Scientist: The target is ferrous iron transport protein A from Candidatus Lokiarchaeota, and the binder is an antibody Fv.

Target sequence: MEPKFENSLQENKKIVPLVKRLIECSTGEKLKVLRVNAGYHAKRRLANLGIIPGVQIIKRKAAPFRGPIEVIVKGSLLVIGRGLAARIIVMIEKSK

Starting binder: VH: QVQLQQSGTELVMPGASVKMSCKASGYNSLEYFIHWVKQRPGQGLEWIGSILPIVNLKSHNEKFKGKATLTVDESSSTAYMQLSSLTSEDSAVYFCSRSLRSGHYLDYWGQGTSVTVSS VL: DIVLTQSPAILSVSPGERVSFSCRASQNINKKLHWYQQRTNESPRLIIKYASTLASGIPSRFSGSGSGTDFTLSINSVESEDIADYYCQQSYELPLTFGGGTKLELK

Computed backbone of the complex, before any changes:
């Protein structure tokens, strides 16, 4: 994905790519799923919920004090436990 | 403990290719960038490119596009760099190093692989 | 590409002296400037990250300062083990680039 650093949607940016675990991301960030680094069963369940490589998600608020992570996937709100959120690898996309 | 073990010295002929390795141990290598850096004798350091294994994300310095090919083998925790069409300009020590996903400072370095292209 | 200019090329000092290394960037890079030490026949070693944050295991006699375009690495009391080449590196944009280096010598 060399020519597709994120922010590559903005033609003149040469910034260093930002790849994070979902749990590391901030509220409101628009993200693209790059990989689900989990076992077969968990990966299958997340895929059935639409969380697969290439899909855009938006991080919503976490519940306070290490609560579960809320995300929007294709317009639907999903709640993901912190353990699974730590296994979803995403790229940060600039908001439009 | 974090360790990056590089392959040994290469003596090669002009026009040939060489493939060197960088084996990571002591940390979760899938989630850190591996960078490659060139140092010619008596000269400074030059960034070649990087790869993030968990998502196979690659970046190259434009100067090395077509010269250097970066790959990774997840099962062996080993990153590779192949240099093609070697000339005397490619004679150098090549380092691998790692950085966090959140910032590209190079906190651990391999011992270097010396490549000499015979004249 | 961002050019990092290090000066001077060579610093000659006596043990116990304070020394400063200069790195100037060709554009504003905020604090995304890192410093490395390379002793003869060794790999580089990270000493300062983000202009001023000491890397793990690095003695407190090392310090860094600066933001924007002008950056300084300082050693407040040089020891013989500090004899090495010193490089700055920016991570503000790709390609990552290094300065040309400053060699630290004992008098």
């Amino acid at each position: 994905m060399e020519p597709k650093f994120e922010n590559s949607l903005q033609e003149n940016k040469k910034i260093v790519p930002l790849v994070k675990r979902l749990i590391e991301c901030s509220t409101g960030e628009k993200l693209k799923v790059l990989r689900v680094n989990a076992g077969y069963h968990a990966k299958r369940r997340l895929a059935n919920l639409g969380i697969i490589p290439g899909v855009q998600i938006i991080k919503r608020k976490a519940a306070p004090f290490r609560g579960p992570i809320e995300v929007i996937v294709k317009g639907s709100l999903l709640v993901i436990g912190r353990g699974l959120a730590a296994r979803i690898i995403v790229m940060i996309e600039k908001s439009k | 403990q974090v360790q990056l073990q590089q392959s040994g010295t290469e003596l090669v002929m002009p026009g040939a290719s060489v493939k060197m390795s960088c084996k990571a141990s002591g940390y979760n290598s899938l989630e850190y960038f591996i960078h490659w850096v060139k140092q010619r004798p008596g000269q400074g350091l030059e960034w070649i490119g990087s790869i993030l294994p968990i998502v196979n994300l690659k970046s190259h310095n434009e100067k090395f596009k077509g010269k250097a090919t970066l790959t990774v083998d997840e099962s062996s925790s080993t990153a590779y760099m192949q240099l093609s069409s070697l000339t005397s300009e490619d004679s150098a020590v090549y380092f691998c190093s790692r950085s966090l996903r959140s910032g590209h400072y190079l906190d651990y370095w391999g011992q270097g692989t010396s490549v000499t292209v015979s004249s | 590409d961002i050019v990092l200019t290090q000066s001077p090329a060579i610093l000659s000092v006596s043990p116990g002296e304070r020394v400063s290394f200069s790195c100037r960037a060709s554009q504003n890079i905020n604090k995304k400037l890192h410093w490395y030490q390379q002793r003869t026949n060794e790999s580089p070693r990270l000493i300062i990250k983000y202009a001023s944050t000491l890397a793990s295991g690095i003695p407190s006699r090392f310090s860094g300062s600066g933001s924007g375009t002008d950056f300084t690495l300082s050693i407040n009391s040089v020891e013989s083990e500090d004899i090495a080449d010193y490089y700055c590196q920016q991570s503000y944009e790709l390609p990552l680039t290094f300065g040309g280096g400053t060699k630290l010598e004992l008098k």

Colleague: Every structure and binding outcome here comes from computation rather than measurement.

Scientist: Numbering each chain sequentially, does heavy L52K give better predicted affinity than the starting design?

Colleague: No, far poorer predicted affinity. In CDR-H2, L52 rests against target V19. The variant has no reliable pose, but a charged lysine is probably a poor partner for that hydrocarbon surface. The starting design remains the current lead.

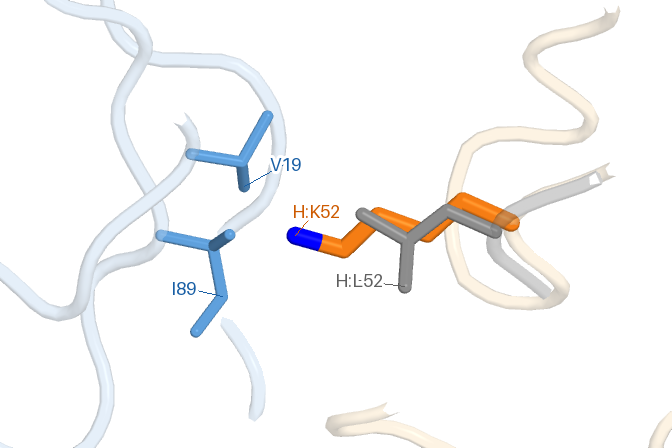
Heavy L52K is overlaid on the earlier pose near target V19 and I89, with the old side chain gray, the new one orange and target residues blue. These views use one predicted model apiece and draw its polar contacts as dashes; some don't hold up in repeat predictions, and the text doesn't count them.

Scientist: Good or bad for binding: heavy H104S?

Colleague: Very bad, in the prediction. This CDR-H3 histidine lies against target V16. The variant's placement is uncertain, though serine is plausibly too small to replace the ring's contact.

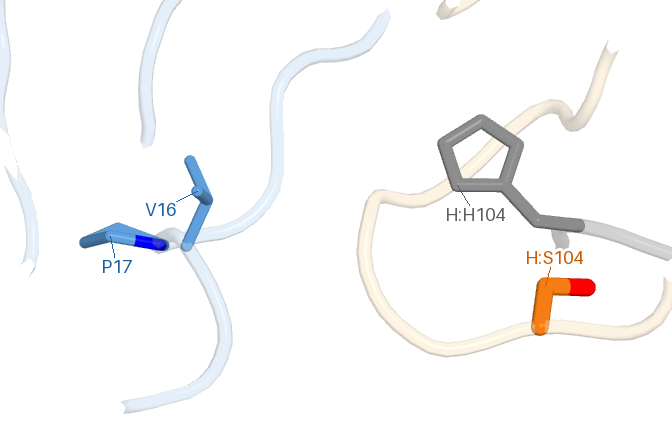
Heavy H104S is shown with target V16 and P17.

Scientist: What's the binding outcome of heavy R101F?

Colleague: A predicted reduction. In CDR-H3, R101 touches target V19, hydrogen-bonds to its backbone and forms a salt bridge with target E24, despite the like charge of target R21 nearby. No dependable pose emerges, but phenylalanine can supply neither polar interaction, which may explain the loss.

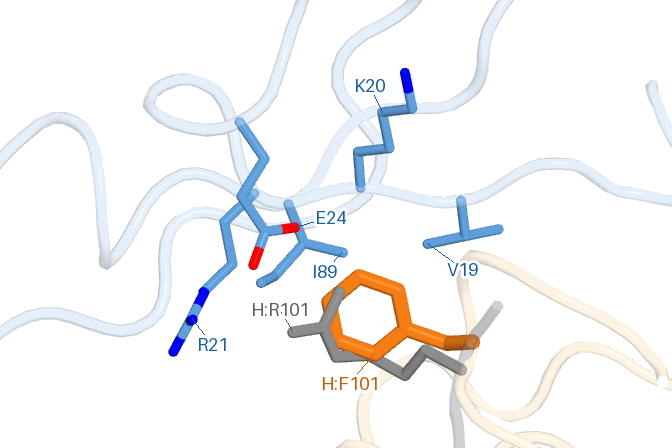
Heavy R101F is shown with target V19, K20, R21, E24 and I89.

Scientist: Does heavy E31D improve on the current lead?

Colleague: No, predicted affinity is about equal. The pose shifts, and the shorter aspartate in CDR-H1 keeps glutamate's salt bridge to target R21. Either acid seems to serve, and E31 stays.

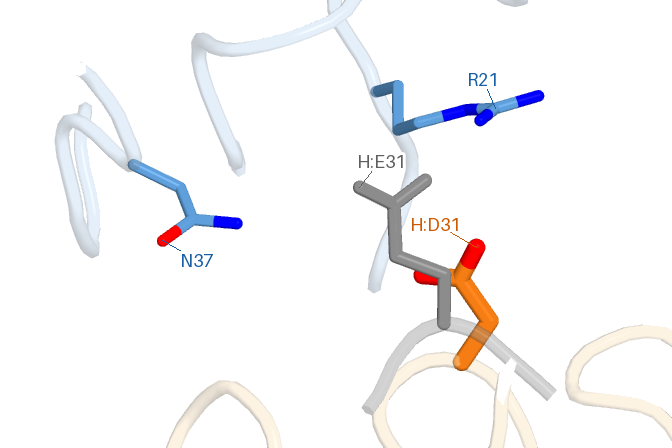
Heavy E31D is shown with target R21 and N37.

Scientist: Is heavy V55F good or bad for binding?

Colleague: Bad, as modelled. V55 in CDR-H2 nestles against target L34, R35 and I89. The new contacts are unresolved, but an aromatic ring may be too bulky there.

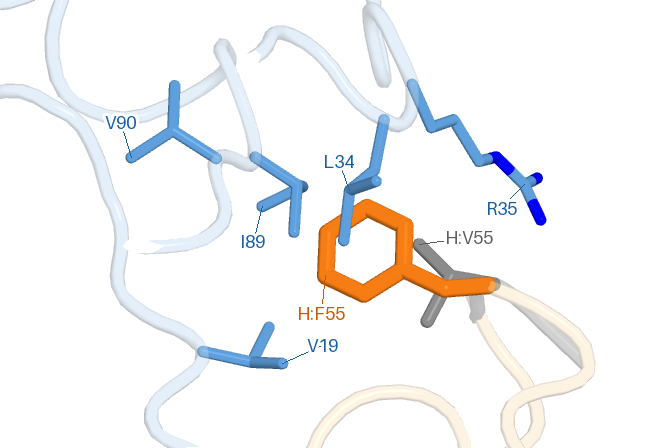
Heavy V55F is overlaid on the earlier pose near target V19, L34, R35, I89 and V90.

Scientist: What comes of heavy V55M?

Colleague: A reduction in predicted binding, again without a trustworthy pose. Methionine is hydrophobic and flexible, yet longer than valine and unbranched. That suggests the patch around target L34 and I89 selects for shape as well.

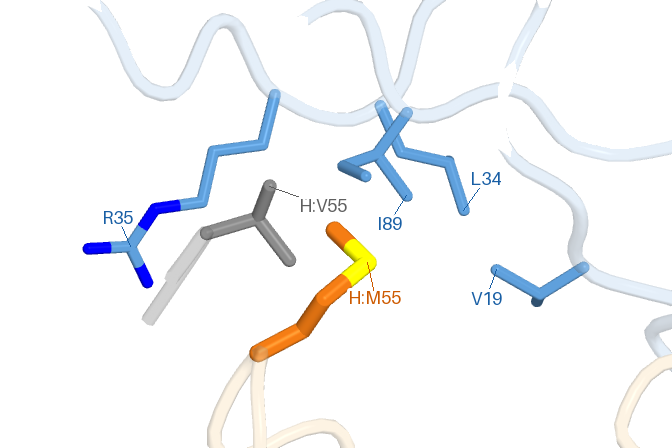
Heavy V55M is shown with target V19, L34, R35 and I89.

Scientist: Does heavy V55Q give better affinity?

Colleague: No, it is predicted to be far poorer. The model cannot place this variant firmly. Glutamine adds both length and polarity against a largely nonpolar patch, which could be why it fares worse than either hydrophobic replacement. V55 stays.

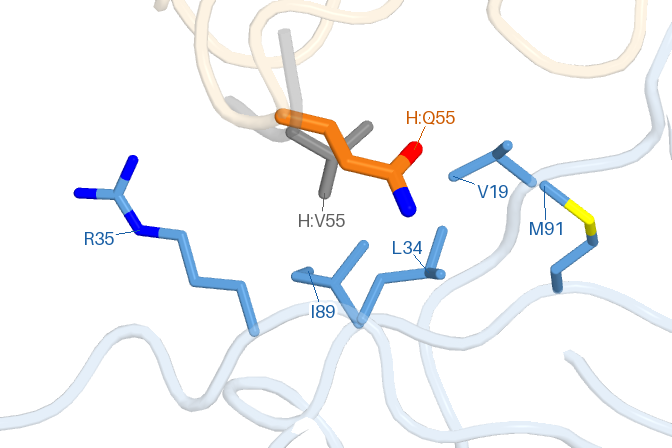
Heavy V55Q is overlaid on the earlier pose near target V19, L34, R35, I89 and M91.

Scientist: Good or bad: heavy I54M/R101Q with light S91F/L94V?

Colleague: Very bad for predicted binding. In the current lead, heavy I54 in CDR-H2 contacts target R35, N37 and I89, with a backbone hydrogen bond to R35. In CDR-L3, light S91 grazes target V16, while light L94 covers target V16 and P17 and bonds backbone to backbone with target K14. Heavy Q101 lacks the charge for the salt bridge to target E24, but with simultaneous changes and no clear pose, no single substitution can be blamed.

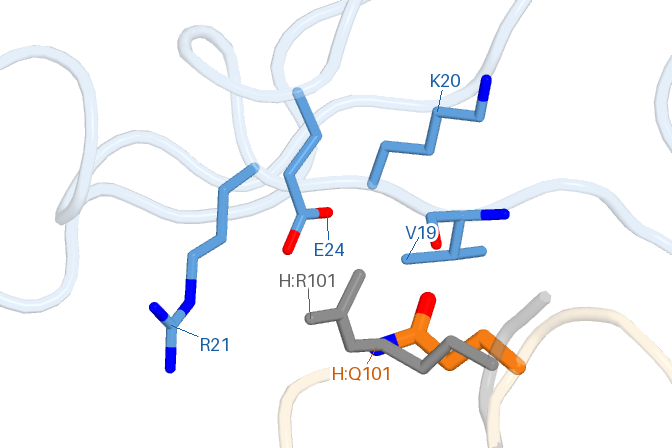
Heavy R101Q is overlaid on the earlier pose near target V19, K20, R21 and E24.

Scientist: What's the outcome of light Y92F?

Colleague: No meaningful shift in predicted binding. Both rings merely brush target V16 from CDR-L3, so the hydroxyl appears dispensable. Light E93 gains a salt bridge with target K14, without evident benefit, and the current lead stands.

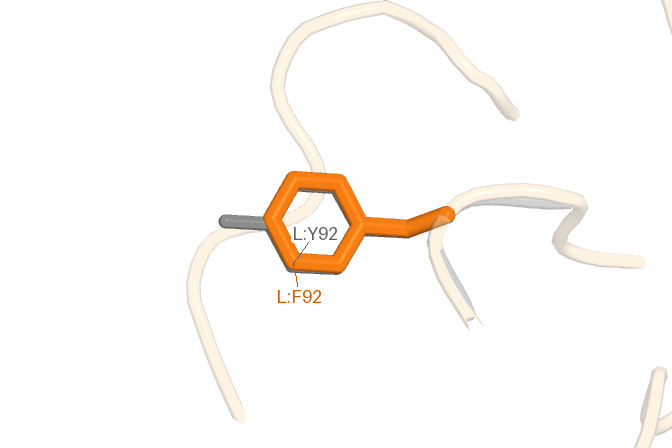
Light Y92F is shown with the old binder overlaid on the new pose and no target residue close enough to draw.

Scientist: Does light Y92I beat the current lead on affinity?

Colleague: Yes, predicted affinity is better, and this becomes the current lead. The pose shifts, and light I92 makes a backbone-to-backbone hydrogen bond with target I15. Heavy L57 now reaches target F5 and E6, and heavy H104 trades target V16 for I15. Heavy V55 loses target I89, and heavy R101 loses its nonpolar contact with target V19. Since the new bond uses the main chain, isoleucine may help by letting the loop settle differently than an aromatic ring does.

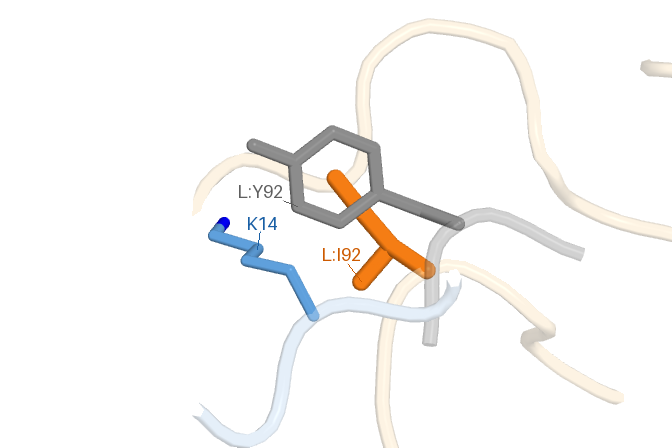
Light Y92I is shown with target K14.

Scientist: Good or bad for binding: heavy E31Q/L57T/S59D with light I92M?

Colleague: Very bad, by prediction. Heavy Q31 lacks the charge that pairs with target R21, and heavy T57 offers less surface to target F5 and E6. Heavy D59 adds an acid in CDR-H2 where serine skims target Q10, and light M92 replaces the residue bonded to target I15. Any of these could matter, and the pose is too uncertain to say which.

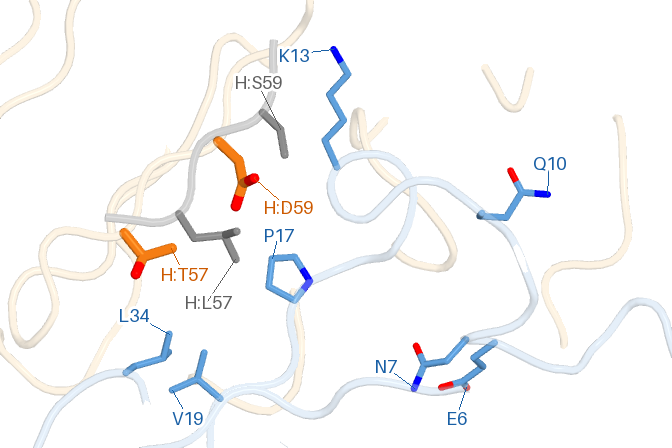
Heavy L57T/S59D is shown with target E6, N7, Q10, K13, P17, V19 and L34.

Scientist: What does light S91D do to binding?

Colleague: Nothing meaningful, as computed. Serine and aspartate both make only glancing contact with target I15, which probably explains why the charge is tolerated. Heavy L57 loses its contact with target E6, and the current lead is unchanged.

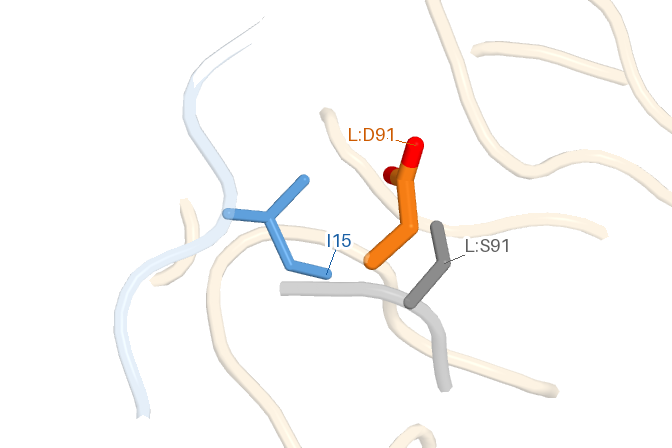
Light S91D is shown with target I15.

Scientist: Does heavy L30T/L52F/R101Y with light L94I give better affinity?

Colleague: No, far poorer predicted affinity. Heavy L30 in CDR-H1 only grazes target R35 and N37. Heavy F52 puts a larger group where leucine meets target V19, and heavy Y101 cannot keep the salt bridge to target E24. Light L94, which now touches target I15 and bonds to the backbone of target K13, changes shape too. Without a credible pose, their effects cannot be separated.

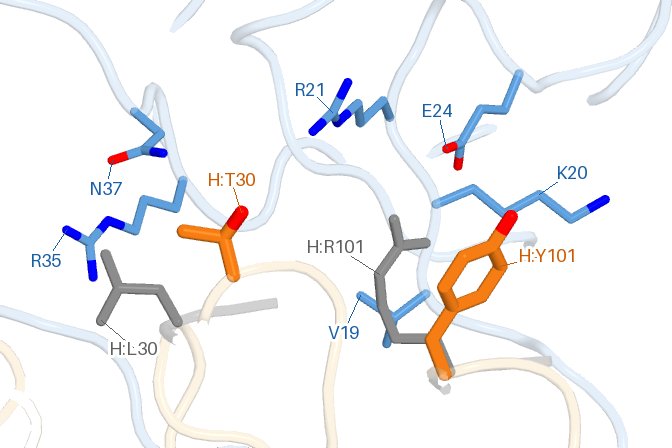
Heavy R101Y/L30T is overlaid on the earlier pose near target V19, K20, R21, E24, R35 and N37.

Scientist: Is light N30G good or bad?

Colleague: Neither, in the prediction. This CDR-L1 position has no lasting target contact as asparagine or glycine. Heavy L57 loses touch with target E6 at no apparent cost, and N30 stays.

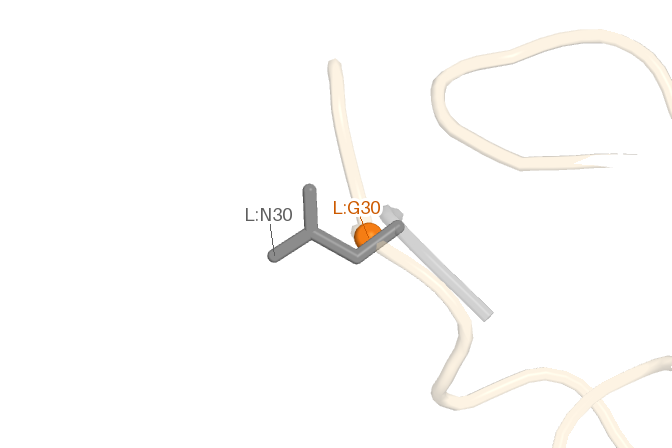
Light N30G is shown with no target residue close enough to draw.

Scientist: What's the binding outcome of light L94W?

Colleague: A predicted improvement, making it the current lead. Like leucine, tryptophan lies against target I15 and keeps the backbone hydrogen bond with target K13. The larger ring may bury more surface, but the unchanged contacts don't explain the gain.

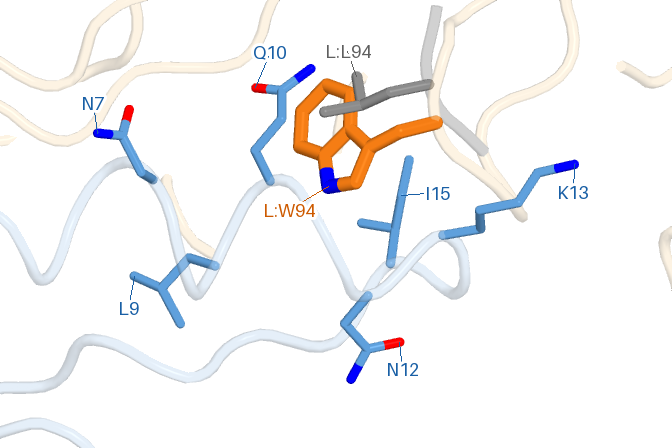
Light L94W is shown with target N7, L9, Q10, N12, K13 and I15.

Scientist: Does heavy F33W/K58R with light S91D/W94L give better affinity than the current lead?

Colleague: Yes, better predicted affinity, and all these substitutions carry forward. In CDR-H1, heavy W33 meets target P17, whereas phenylalanine has no stable contact. In CDR-H2, heavy R58 forms a salt bridge with target E6, which lysine only brushes. Light D91 grazes target V16 instead of I15. The restored light L94 spreads along target K14, I15, V16 and P17, and the backbone bond moves from target K13 to K14.

The pose shifts too. Heavy R101 adds a backbone-to-backbone bond with target V19, and heavy V55 gains contact with target R35. Against that, heavy I54 stops pressing against target R35 and N37, heavy E74 loses its salt bridge to target R35, and heavy K65 approaches the like-charged target K13.

Scientist: Can any one substitution take the credit?

Colleague: No. Light S91D alone is neutral in an earlier lead, and light W94L undoes a predicted gain. That hints at the heavy substitutions, but neither is isolated, and the shifted pose may change what suits the light chain.

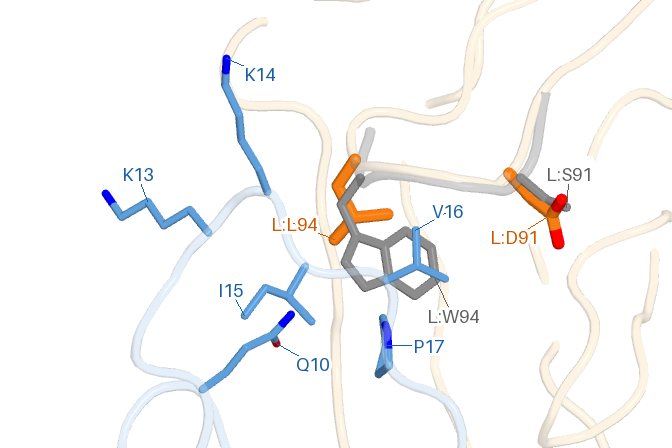
Light W94L/S91D is shown with the old binder overlaid on the new pose, near target Q10, K13, K14, I15, V16 and P17.

Scientist: Good or bad in this background: light N30G?

Colleague: Neither good nor bad for predicted binding. Neither residue engages the target steadily, so N30 stays.

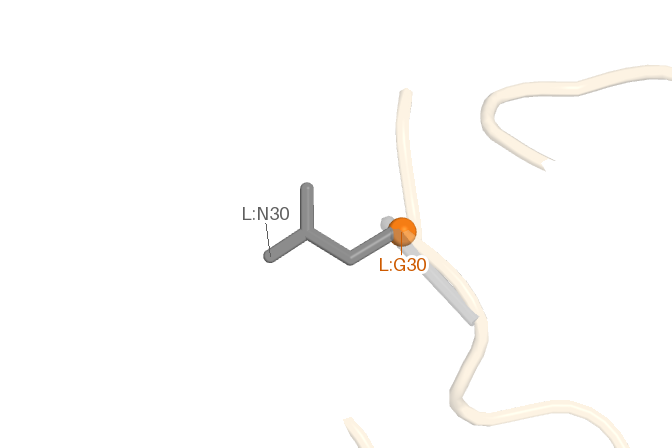
Light N30G is shown without target residues, as none is close enough to draw.

Scientist: Which design is best overall?

Colleague: The one carrying heavy F33W/K58R and light S91D/Y92I. It is predicted to bind far better than the start, with moderate confidence in the modelled interface.

Final binder: VH: QVQLQQSGTELVMPGASVKMSCKASGYNSLEYWIHWVKQRPGQGLEWIGSILPIVNLRSHNEKFKGKATLTVDESSSTAYMQLSSLTSEDSAVYFCSRSLRSGHYLDYWGQGTSVTVSS VL: DIVLTQSPAILSVSPGERVSFSCRASQNINKKLHWYQQRTNESPRLIIKYASTLASGIPSRFSGSGSGTDFTLSINSVESEDIADYYCQQDIELPLTFGGGTKLELK

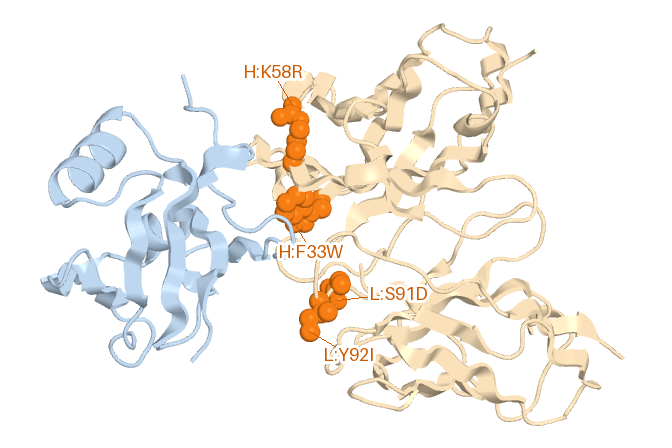
The whole final complex shows the target in pale blue, the binder in pale orange and side chains that differ from the start as orange spheres.

Scientist: What does this target want from a binder?

Colleague: The predictions favor nonpolar contact and backbone hydrogen bonds along target K14 to V19 and around target L34, R35 and I89. That means leucine at heavy 52, compact valine at heavy 55 and histidine at heavy 104, with heavy I54 retained beside target R35 and I89. In CDR-L3, they favor isoleucine over an aromatic ring at light 92, and a sizeable hydrophobe at light 94, leucine or tryptophan depending on the background.

They also favor matched charges, with heavy R101 facing target E24 and an acid at heavy 31 facing target R21. Heavy W33 against target P17 and heavy R58 against target E6 look useful, though only tested within a combination. Light 30 and 91 tolerate the glycine and aspartate tried there. The predictions disfavor lysine at heavy 52, longer or polar side chains at heavy 55, shrinking heavy H104 to serine and giving up the arginine at heavy 101.